# Reading a nanobody interface with LpqH, substitution by substitution

The target, the mycobacterial lipoprotein LpqH: MQRRYSTALLFLLLGTAGCSSGPPALRLPNGALPSGTAQVTVNGNDAGQIHDVECESIGKGLTRINIGRAGARTTVLVGSGGPKGVAFNDVQGFTGSYWQDLQGDARLAMVDQTFSLTGTAPGFNAEQPYNRTVNDFTVKVAC

The starting binder, a 113-residue nanobody: QVQLQESGGGLVQPGGSLRLSCAASGTISIDDFIGWYRQAPGKERELVASIIGEVGTFYAESVEGRFTISRDNVKNTLYLQMNSLKPEDTAMYYCRDMQDTSWGQGTQVTVSS

Co-folded model of the target and the binder:
């Protein structure tokens, strides 16, 4: 009789195997993001927190940062001289780009390990693809 | 570092077609942002068409519906198909990857009767 109650206690202990609700909250400086996350805002419209982040050193002091999935992707190219390019592919319906010394504008600031880019990108929105616009953007990303 | 080489320019009559090629020295990543630009004599360079990833195409208003940008990942080549050409399309045409810091030689397109 007592062996059966011991088996029932093991089931209760397994029932308290707390599902990890995720990592504990990080204590980060203001403006810093957890590693592997990004926030993208286009024309004041927040795309939400993004967990698909890939960072790659591509030589000559350049880092390529891919944010999001193929269908709604932001690509950032940064180097020691600052932001070289930012491209938006259907991000909140916006497709457009900043290209250093060609179109748009961008500034880079670092907060801890977080790249914070702000600027403008010429492009278009999917709802009105023939209407050219210049959209403000903010891209924050931590590798 | 991928190097890009433009070709396929030439002389064509109004209403004609040309296909420009941008051959890459290595594999073009789906994450690369490559664009076609043009510069007419005495004018600023302008973005004509660009492609980002698989679906992100952009066209200048002046070429919308006449030009088509595409890529061939097997040949590592970007194309600009130019149809219904007009004299105002006469320019030196350049392709440029976002990673590049300089402009290539370009390929001349001349549209005249």
């Amino acid at each position: 009789m007592q062996r059966r109650y011991s088996t029932a206690l093991l089931f209760l202990l397994l029932g308290t195997a707390g599902c990890s609700s995720g990592p504990p909250a990080l204590r980060l400086p203001n403006g810093a993001l957890p590693s592997g996350t990004a926030q993208v805002t286009v024309n004041g419209n927040d795309a939400g927190q993004i967990h698909d982040v890939e960072c790659e050193s591509i030589g000559k002091g350049l880092t390529r940062i891919n944010i999001g999935r193929a269908g709604a992707r932001t690509t950032v190219l940064v180097g020691s001289g600052g932001p070289k390019g930012v491209a938006f592919n259907d991000v909140q319906g916006f497709t457009g780009s900043y290209w250093q010394d060609l179109q748009g504008d961008a500034r880079l600031a670092m907060v801890d390990q977080t790249f914070s880019l702000t600027g403008t990108a010429p492009g278009f929105n999917a709802e009105q693809p023939y209407n050219r616009t210049v959209n403000d953007f903010t891209v924050k990303v931590a590798c | 570092q991928v190097q890009l080489q433009e070709s396929g320019g030439g002389l064509v009559q109004p209403g004609g077609s040309l296909r420009l090629s941008c051959a890459a020295s290595g594999t073009i990543s789906i994450d690369d942002f490559i664009g076609w630009y043009r510069q007419a004599p005495g004018k600023e360079r302008e973005l004509v068409a660009s492609i980002i990833g698989e679906v992100g195409t952009f066209y200048a208003e002046s070429v919308e519906g006449r030009f088509t940008i595409s890529r061939d990942n097997v040949k590592n080549t970007l194309y600009l198909q130019m149809n219904s050409l007009k004299p105002e399309d006469t320019a030196m045409y350049y392709c440029r990857d976002m990673q590049d810091t300089s402009w290539g030689q370009g390929t001349q397109v001349t549209v005249s009767s």

The site lies mostly on LpqH's strands, where nonpolar Ile58, Leu77, Ala87 and Trp99 share a surface with polar Arg64, Asn66 and Arg73. Target loops add Leu102 and Arg132. Numbering runs sequentially along each chain and follows no antibody scheme.

Every structure and outcome here is a model's prediction, untested by experiment. Each trial alters the template, the best design so far, and is judged against it.

## Trial 1: Met98→Gln

The binder's Met98, in CDR3, rests against target Leu77, Gly85 and Trp99. Is glutamine predicted to help or hurt?

Result: It hurts, and Met98 stays.

The variant has no reliable bound position. Glutamine is similar in length, so the likely problem is its polar amide on a greasy surface.

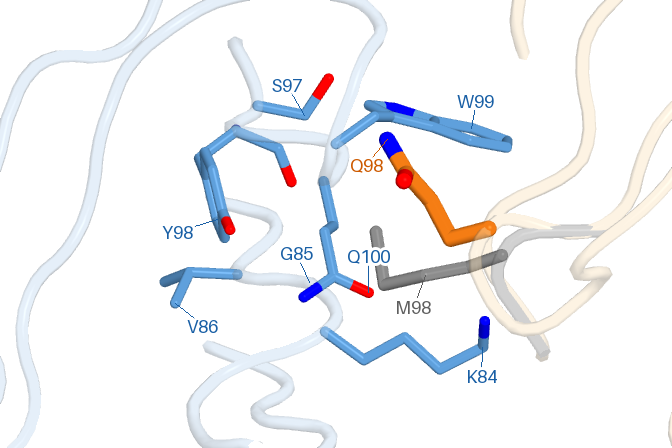
Met98→Gln overlaid on the template's pose near target Gly85 and Trp99, with the old side chain gray, the new one orange and target residues blue. Dashes in these pictures mark polar contacts in a single prediction; a bond that most other predictions lack is treated as absent in the text.

## Trial 2: Asp31→Tyr and Arg96→Gln

Asp31, in CDR1, hydrogen-bonds to target Asn66 and forms a salt bridge with Arg73. The binder's Arg96, in CDR3, has no consistent partner. With tyrosine and glutamine in their places, would modelled binding get stronger?

Result: No, it would weaken. Neither substitution is kept.

No dependable pose emerges. Two charges vanish while a bulky ring arrives, so the blame cannot be assigned to one substitution.

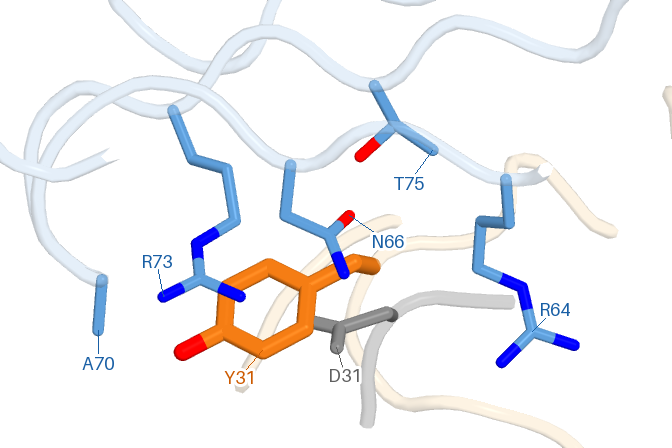
Asp31→Tyr overlaid on the template's pose near target Arg64, Asn66 and Arg73.

## Trial 3: Tyr59→Ala

Tyr59, in CDR2, hydrogen-bonds through its backbone to target Arg132. Which way does alanine shift predicted affinity?

Result: Neither way; it is likely about unchanged. Tyr59 stays.

Ala59 makes the same bond. A backbone contact needs no particular side chain, which probably makes the ring dispensable.

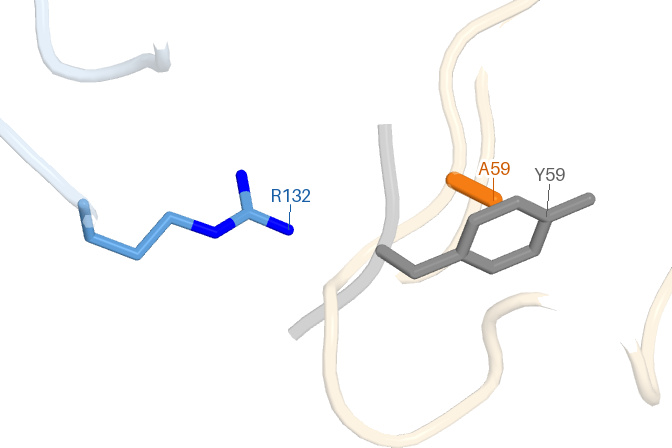
Tyr59→Ala beside target Arg132.

## Trial 4: Thr101→Ile

The binder's Thr101, in CDR3, makes no lasting contact with LpqH. Does isoleucine strengthen or weaken the modelled complex?

Result: It weakens it, and the template stands.

The variant cannot be placed with confidence. Isoleucine removes a hydroxyl and adds nonpolar bulk, but the contacts do not explain the loss.

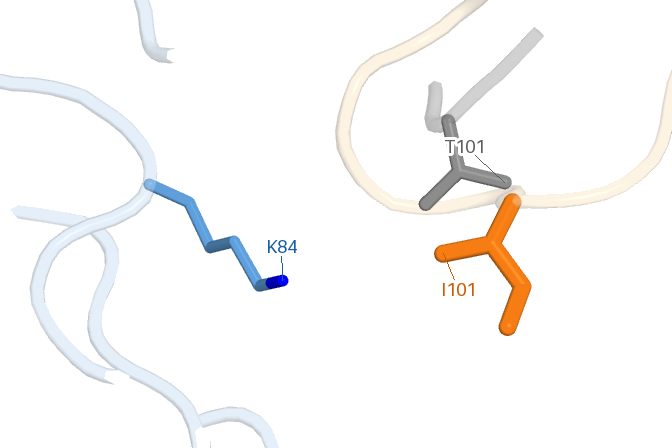
Thr101→Ile with target Lys84.

## Trial 5: Asp31→Glu

Glutamate keeps the charge of the binder's Asp31, partner of target Asn66 and Arg73, but is one carbon longer. Is the prediction better, worse or a tie?

Result: A tie, so Asp31 stays.

Glu31 holds no steady contact, while binder Ile52 gains one with target Trp99. Either the lost polar bonds matter little or the new packing offsets them.

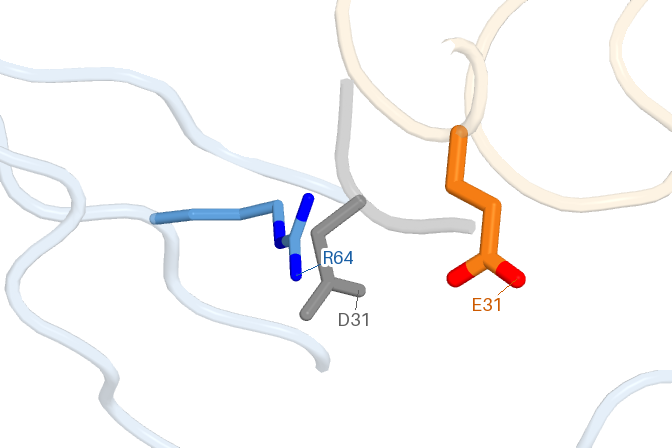
Asp31→Glu near target Arg64, with the template overlaid on the variant's pose.

## Trial 6: Phe58→Ser

Phe58, in CDR2, leans on target Gly123. Should we expect a small, polar serine to help or hurt?

Result: Neither. The template keeps Phe58.

Ser58 only grazes target Phe124 and Arg132, suggesting that the ring contributes little in this pose.

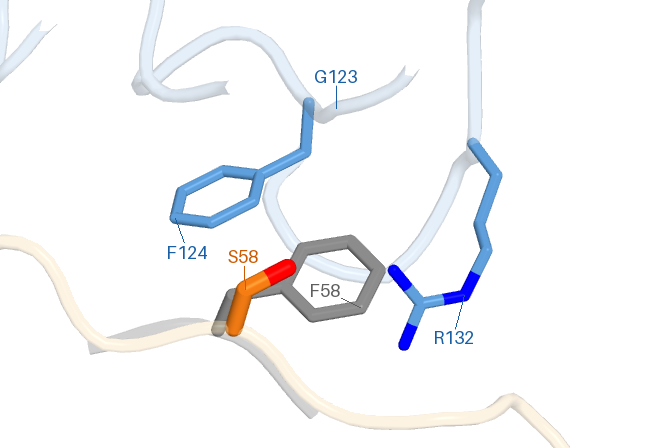
Phe58→Ser with target Gly123, Phe124 and Arg132.

## Trial 7: Ile52→Asp

Ile52, in CDR2, sits against target Ala87 and Asn89. If the binder carried aspartate here, would predicted binding get stronger?

Result: No, it would weaken instead. Ile52 remains.

The binder finds no convincing pose. Burying a carboxylate against alanine would strip away its water without supplying a countercharge, a plausible reason for the loss.

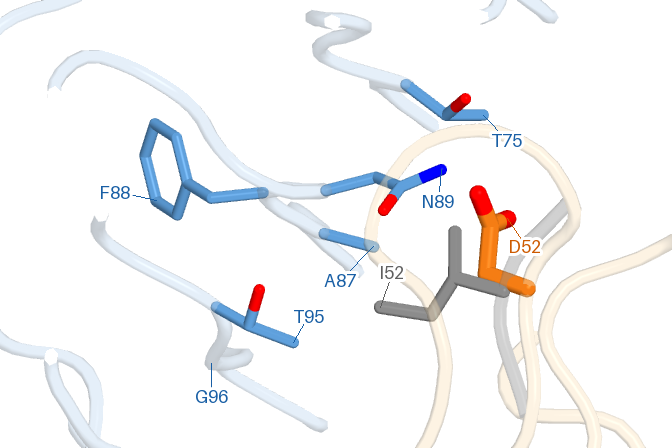
Ile52→Asp overlaid on the template's pose near target Thr75, Ala87 and Asn89.

## Trial 8: Phe33→Leu and Ile52→Val

Phe33, in CDR1, covers target Ala87, Ser97 and Trp99, while binder Ile52 meets Ala87 and Asn89. Both shrink but stay hydrophobic. In which direction does computed affinity move?

Result: Downward, and both substitutions are dropped.

The bound arrangement becomes uncertain. Smaller side chains may leave the surface around target Ala87 underfilled, though either substitution could be responsible.

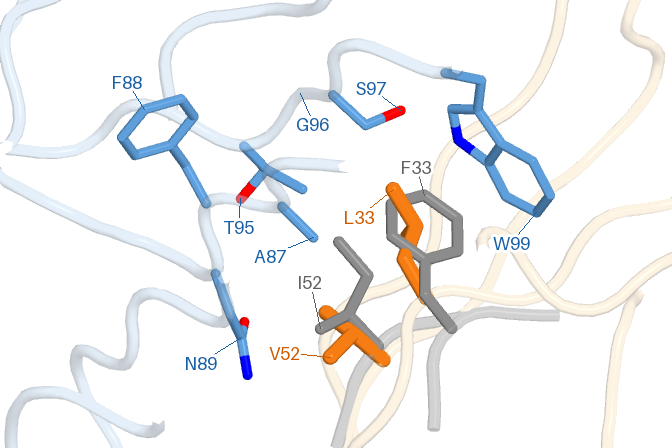
Phe33→Leu and Ile52→Val overlaid on the template's pose near target Ala87, Asn89 and Trp99.

## Trial 9: Gln99→Arg

The binder's Gln99, in CDR3, touches target Ile58. Does a longer, positively charged arginine strengthen or weaken the predicted complex?

Result: It strengthens it. Arg99 joins the template.

Arg99 lies against both Ile58 and Leu62 of the target, probably using its long hydrocarbon stem. Binder Asp100 gains a salt bridge to target Lys60, and binder Phe33 takes over from Met98 in contacting target Leu77. The benefit may be spread across these adjustments.

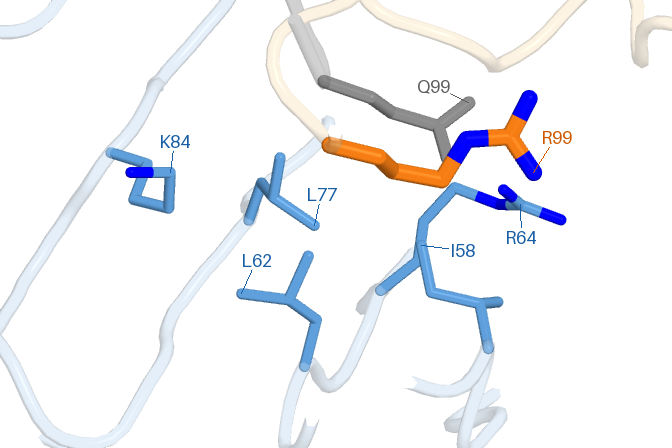
Gln99→Arg with target Ile58, Leu62 and Leu77.

## Trial 10: Thr101→Glu

The binder's Thr101, still without a steady partner, becomes a negatively charged glutamate. Would you tag the prediction better, worse or tie?

Result: Better, by a wide margin. Glu101 is carried forward.

Glu101 just brushes target Lys84, and the bridge from binder Asp100 to target Lys60 disappears. Attraction to Lys84, which isoleucine cannot offer, may contribute, but such slight contact does not explain so large a gain.

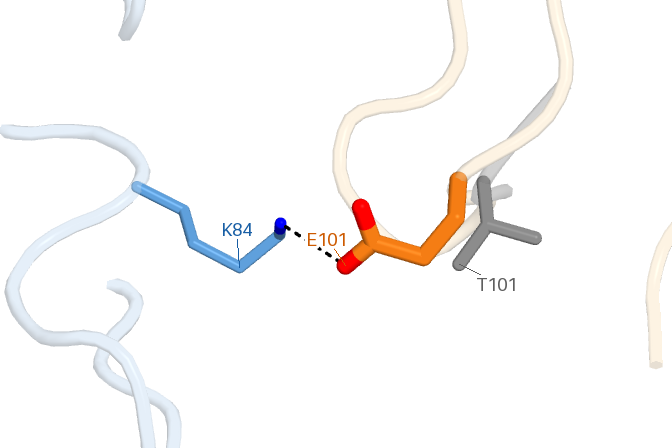
Thr101→Glu with target Lys84.

## Trial 11: Glu54→Asn and Glu101→Gln

Glu54, in CDR2, scarcely reaches target Ala70, and binder Glu101 grazes target Lys84. Is replacing both acids with neutral amides predicted to help or hurt?

Result: It helps, and both enter the template.

Gln101 still grazes Lys84. Asn54 nestles against target Asn66 and Arg73, hydrogen-bonds to the backbone of Gly68 and Thr74, and bonds to Arg73 through its own backbone. Binder Val55 gains a backbone bond to Arg73 and contact with Thr74, while binder Asp31 trades Asn66 and Arg73 for a salt bridge with target Arg64. The CDR2 network looks the likelier cause, though this trial alone cannot separate the substitutions.

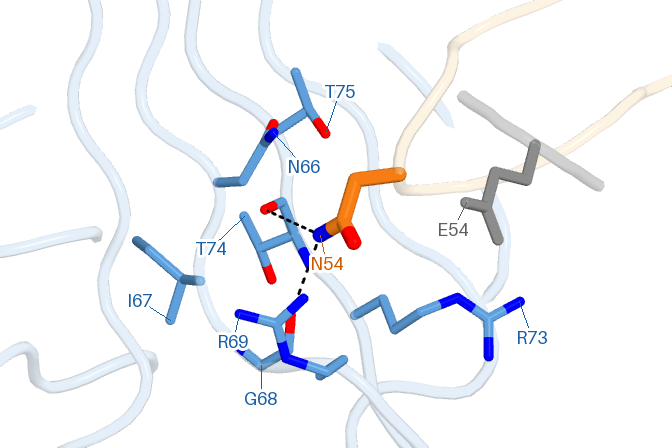
Glu54→Asn near target Asn66, Gly68, Arg73 and Thr74, with the earlier binder overlaid on the variant's pose.

## Trial 12: Val55→Gly

Val55, in CDR2, fits against target Thr74, Ala87, Phe88 and Asn89, and its backbone bonds to Arg73 and Asn89. With glycine here, would modelled binding get stronger?

Result: No, it would weaken greatly. Val55 stays.

Gly55 keeps only a faint contact with Asn89, and binder Asn54 loses its packing on Asn66 and its backbone bond to Arg73. Binder Asp31 swings from target Arg64 back to Asn66, and binder Gln1 bonds to target Lys60. Valine probably both fills space and steadies the loop, which flexible glycine cannot do.

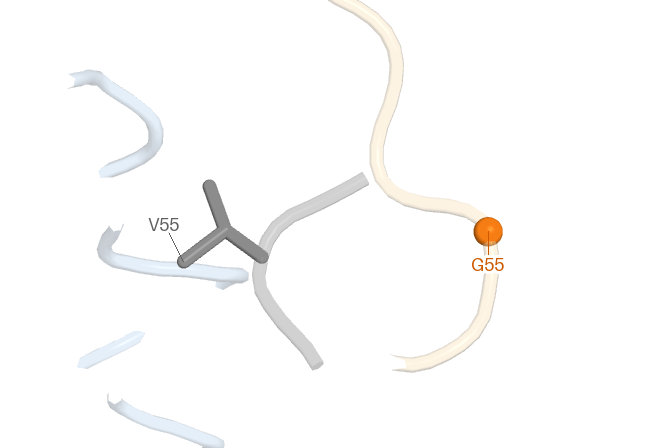
Val55→Gly, with the template overlaid on the variant's pose and no target residue near enough to draw.

## Trial 13: Gln101→Glu

The binder's Gln101, lightly touching target Lys84, returns to glutamate. Which way does predicted affinity shift?

Result: Neither way, to any clear degree. Gln101 stays.

Glu101 forms a salt bridge with Lys84, while binder Asp31 loses its bridge to target Arg64, perhaps an even trade. Since either residue serves at position 101, Asn54 probably accounts for the gain in trial 11.

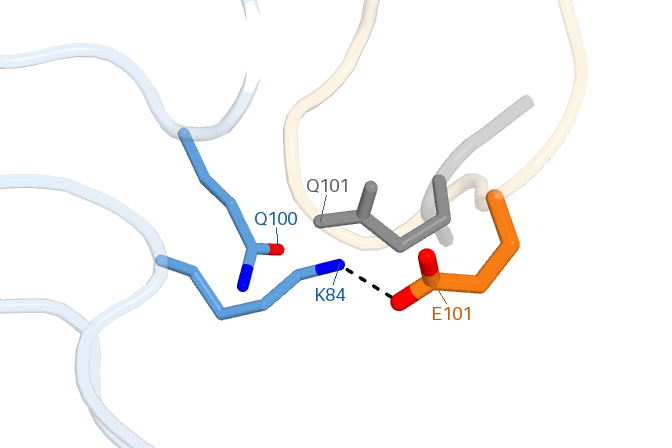
Gln101→Glu with target Lys84 and Gln100.

## Trial 14: Met98→Tyr

The binder's Met98 now lies against target Lys84, Trp99 and Gln100. Does tyrosine strengthen or weaken the computed complex?

Result: It weakens it severely, and Met98 is retained.

No trustworthy pose is found. Taken with the glutamine variant, this suggests a need for a side chain that is both nonpolar and flexible.

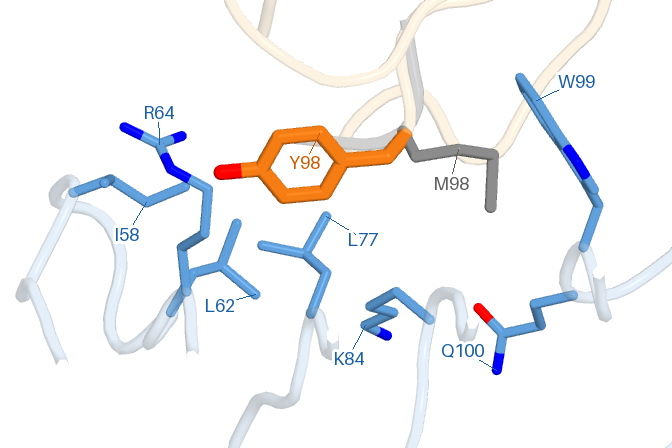
Met98→Tyr overlaid on the template's pose near target Leu77, Lys84, Trp99 and Gln100.

## Trial 15: Ser50→Tyr and Thr57→Asp

In CDR2, Ser50 touches target Trp99, while Thr57 has no regular partner. With tyrosine and aspartate there, is the prediction better, worse or a tie?

Result: Far worse. Neither is adopted.

The binder's placement is unreliable. Tyrosine may crowd Trp99 where serine fits, but the new charge at position 57 could also be responsible.

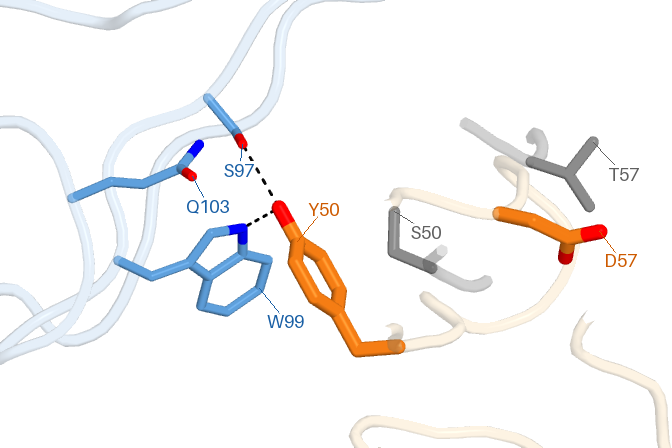
Ser50→Tyr and Thr57→Asp with target Ser97, Trp99 and Gln103.

## Trial 16: Phe33→Tyr

The binder's Phe33 now contacts target Thr75, Leu77, Gly85, Val86, Ala87 and Trp99. Is adding a hydroxyl to its ring expected to help or hurt?

Result: It hurts badly. Phe33 stays.

The variant settles into no clear pose. This largely nonpolar pocket may offer the hydroxyl neither room nor a suitable partner.

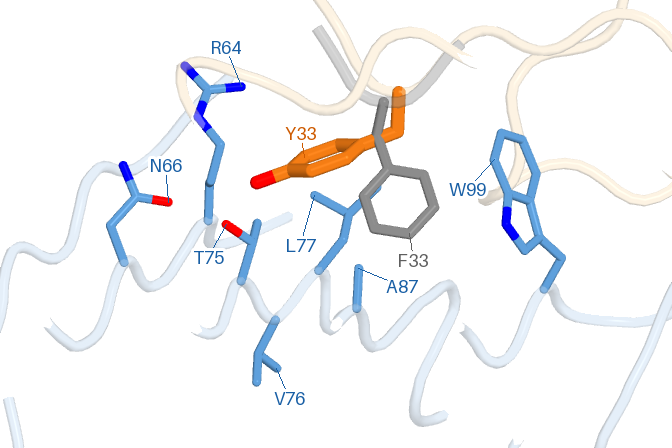
Phe33→Tyr overlaid on the template's pose near target Thr75, Leu77, Ala87 and Trp99.

## Trial 17: Phe33→Met

Methionine puts a flexible, nonpolar chain where the same binder ring meets target Leu77, Ala87 and Trp99. Would predicted binding get stronger?

Result: No, it would become much weaker. The template is unchanged.

Again the pose is uncertain. Hydrophobicity alone seems insufficient, perhaps because methionine lacks the ring's broad, flat face.

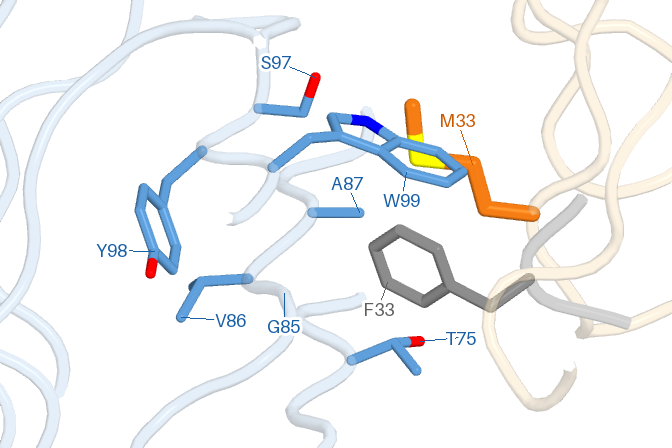
Phe33→Met with target Thr75, Val86, Ala87 and Trp99.

## Trial 18: Phe33→Pro

Proline replaces the binder's Phe33, seated among target Thr75, Ala87 and Trp99, with a small ring tied to the backbone. Where does modelled affinity go?

Result: Sharply downward, so Phe33 is kept.

No credible pose appears. Proline probably leaves the pocket mostly empty and may also distort CDR1.

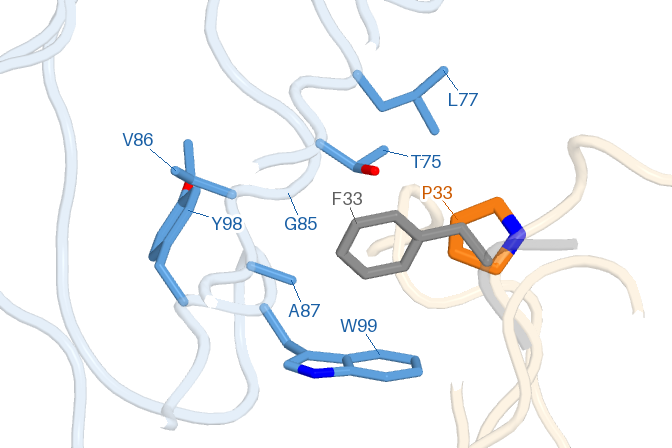
Phe33→Pro overlaid on the template's pose near target Thr75, Leu77, Ala87 and Trp99.

## The final design

The best design overall comes from trial 11: QVQLQESGGGLVQPGGSLRLSCAASGTISIDDFIGWYRQAPGKERELVASIIGNVGTFYAESVEGRFTISRDNVKNTLYLQMNSLKPEDTAMYYCRDMRDQSWGQGTQVTVSS

It carries Glu54→Asn, Gln99→Arg and Thr101→Gln. It is predicted to be far better than the starting nanobody, and its interface is modelled with confidence.

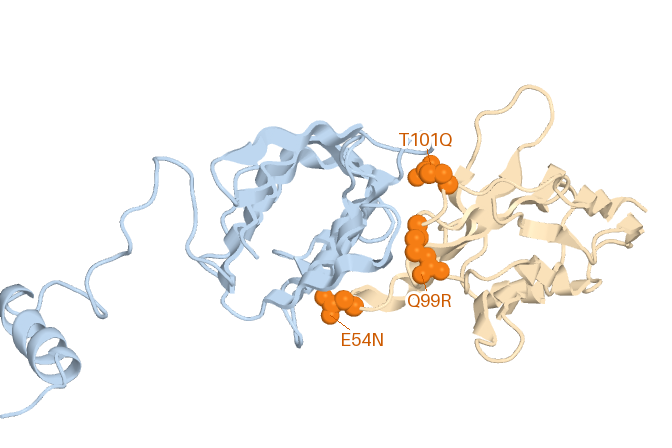
The whole final complex, with LpqH pale blue, the binder pale orange and the side chains that differ from the start as orange spheres.

## What LpqH wants from a binder

The predictions favor a closely fitted nonpolar core around target Ala87 and Trp99. On the binder, that means phenylalanine at 33, flexible methionine at 98 and a hydrophobic residue such as isoleucine at 52. Keeping position 50 small is prudent, though it is never varied alone.

Around that core, they favor a short, neutral amide at binder position 54 to bond with the target's backbone, supported by valine at 55. Arginine at 99 spans target Ile58 and Leu62, and either glutamine or glutamate suits position 101, near target Lys84. Binder positions 58 and 59 look tolerant in the starting design, as does glutamate at 31.

The predictions argue against tyrosine, methionine or proline at 33, aspartate at 52, glycine at 55, glutamine or tyrosine at 98, and isoleucine at 101. In the core, even a close chemical relative can be a poor substitute.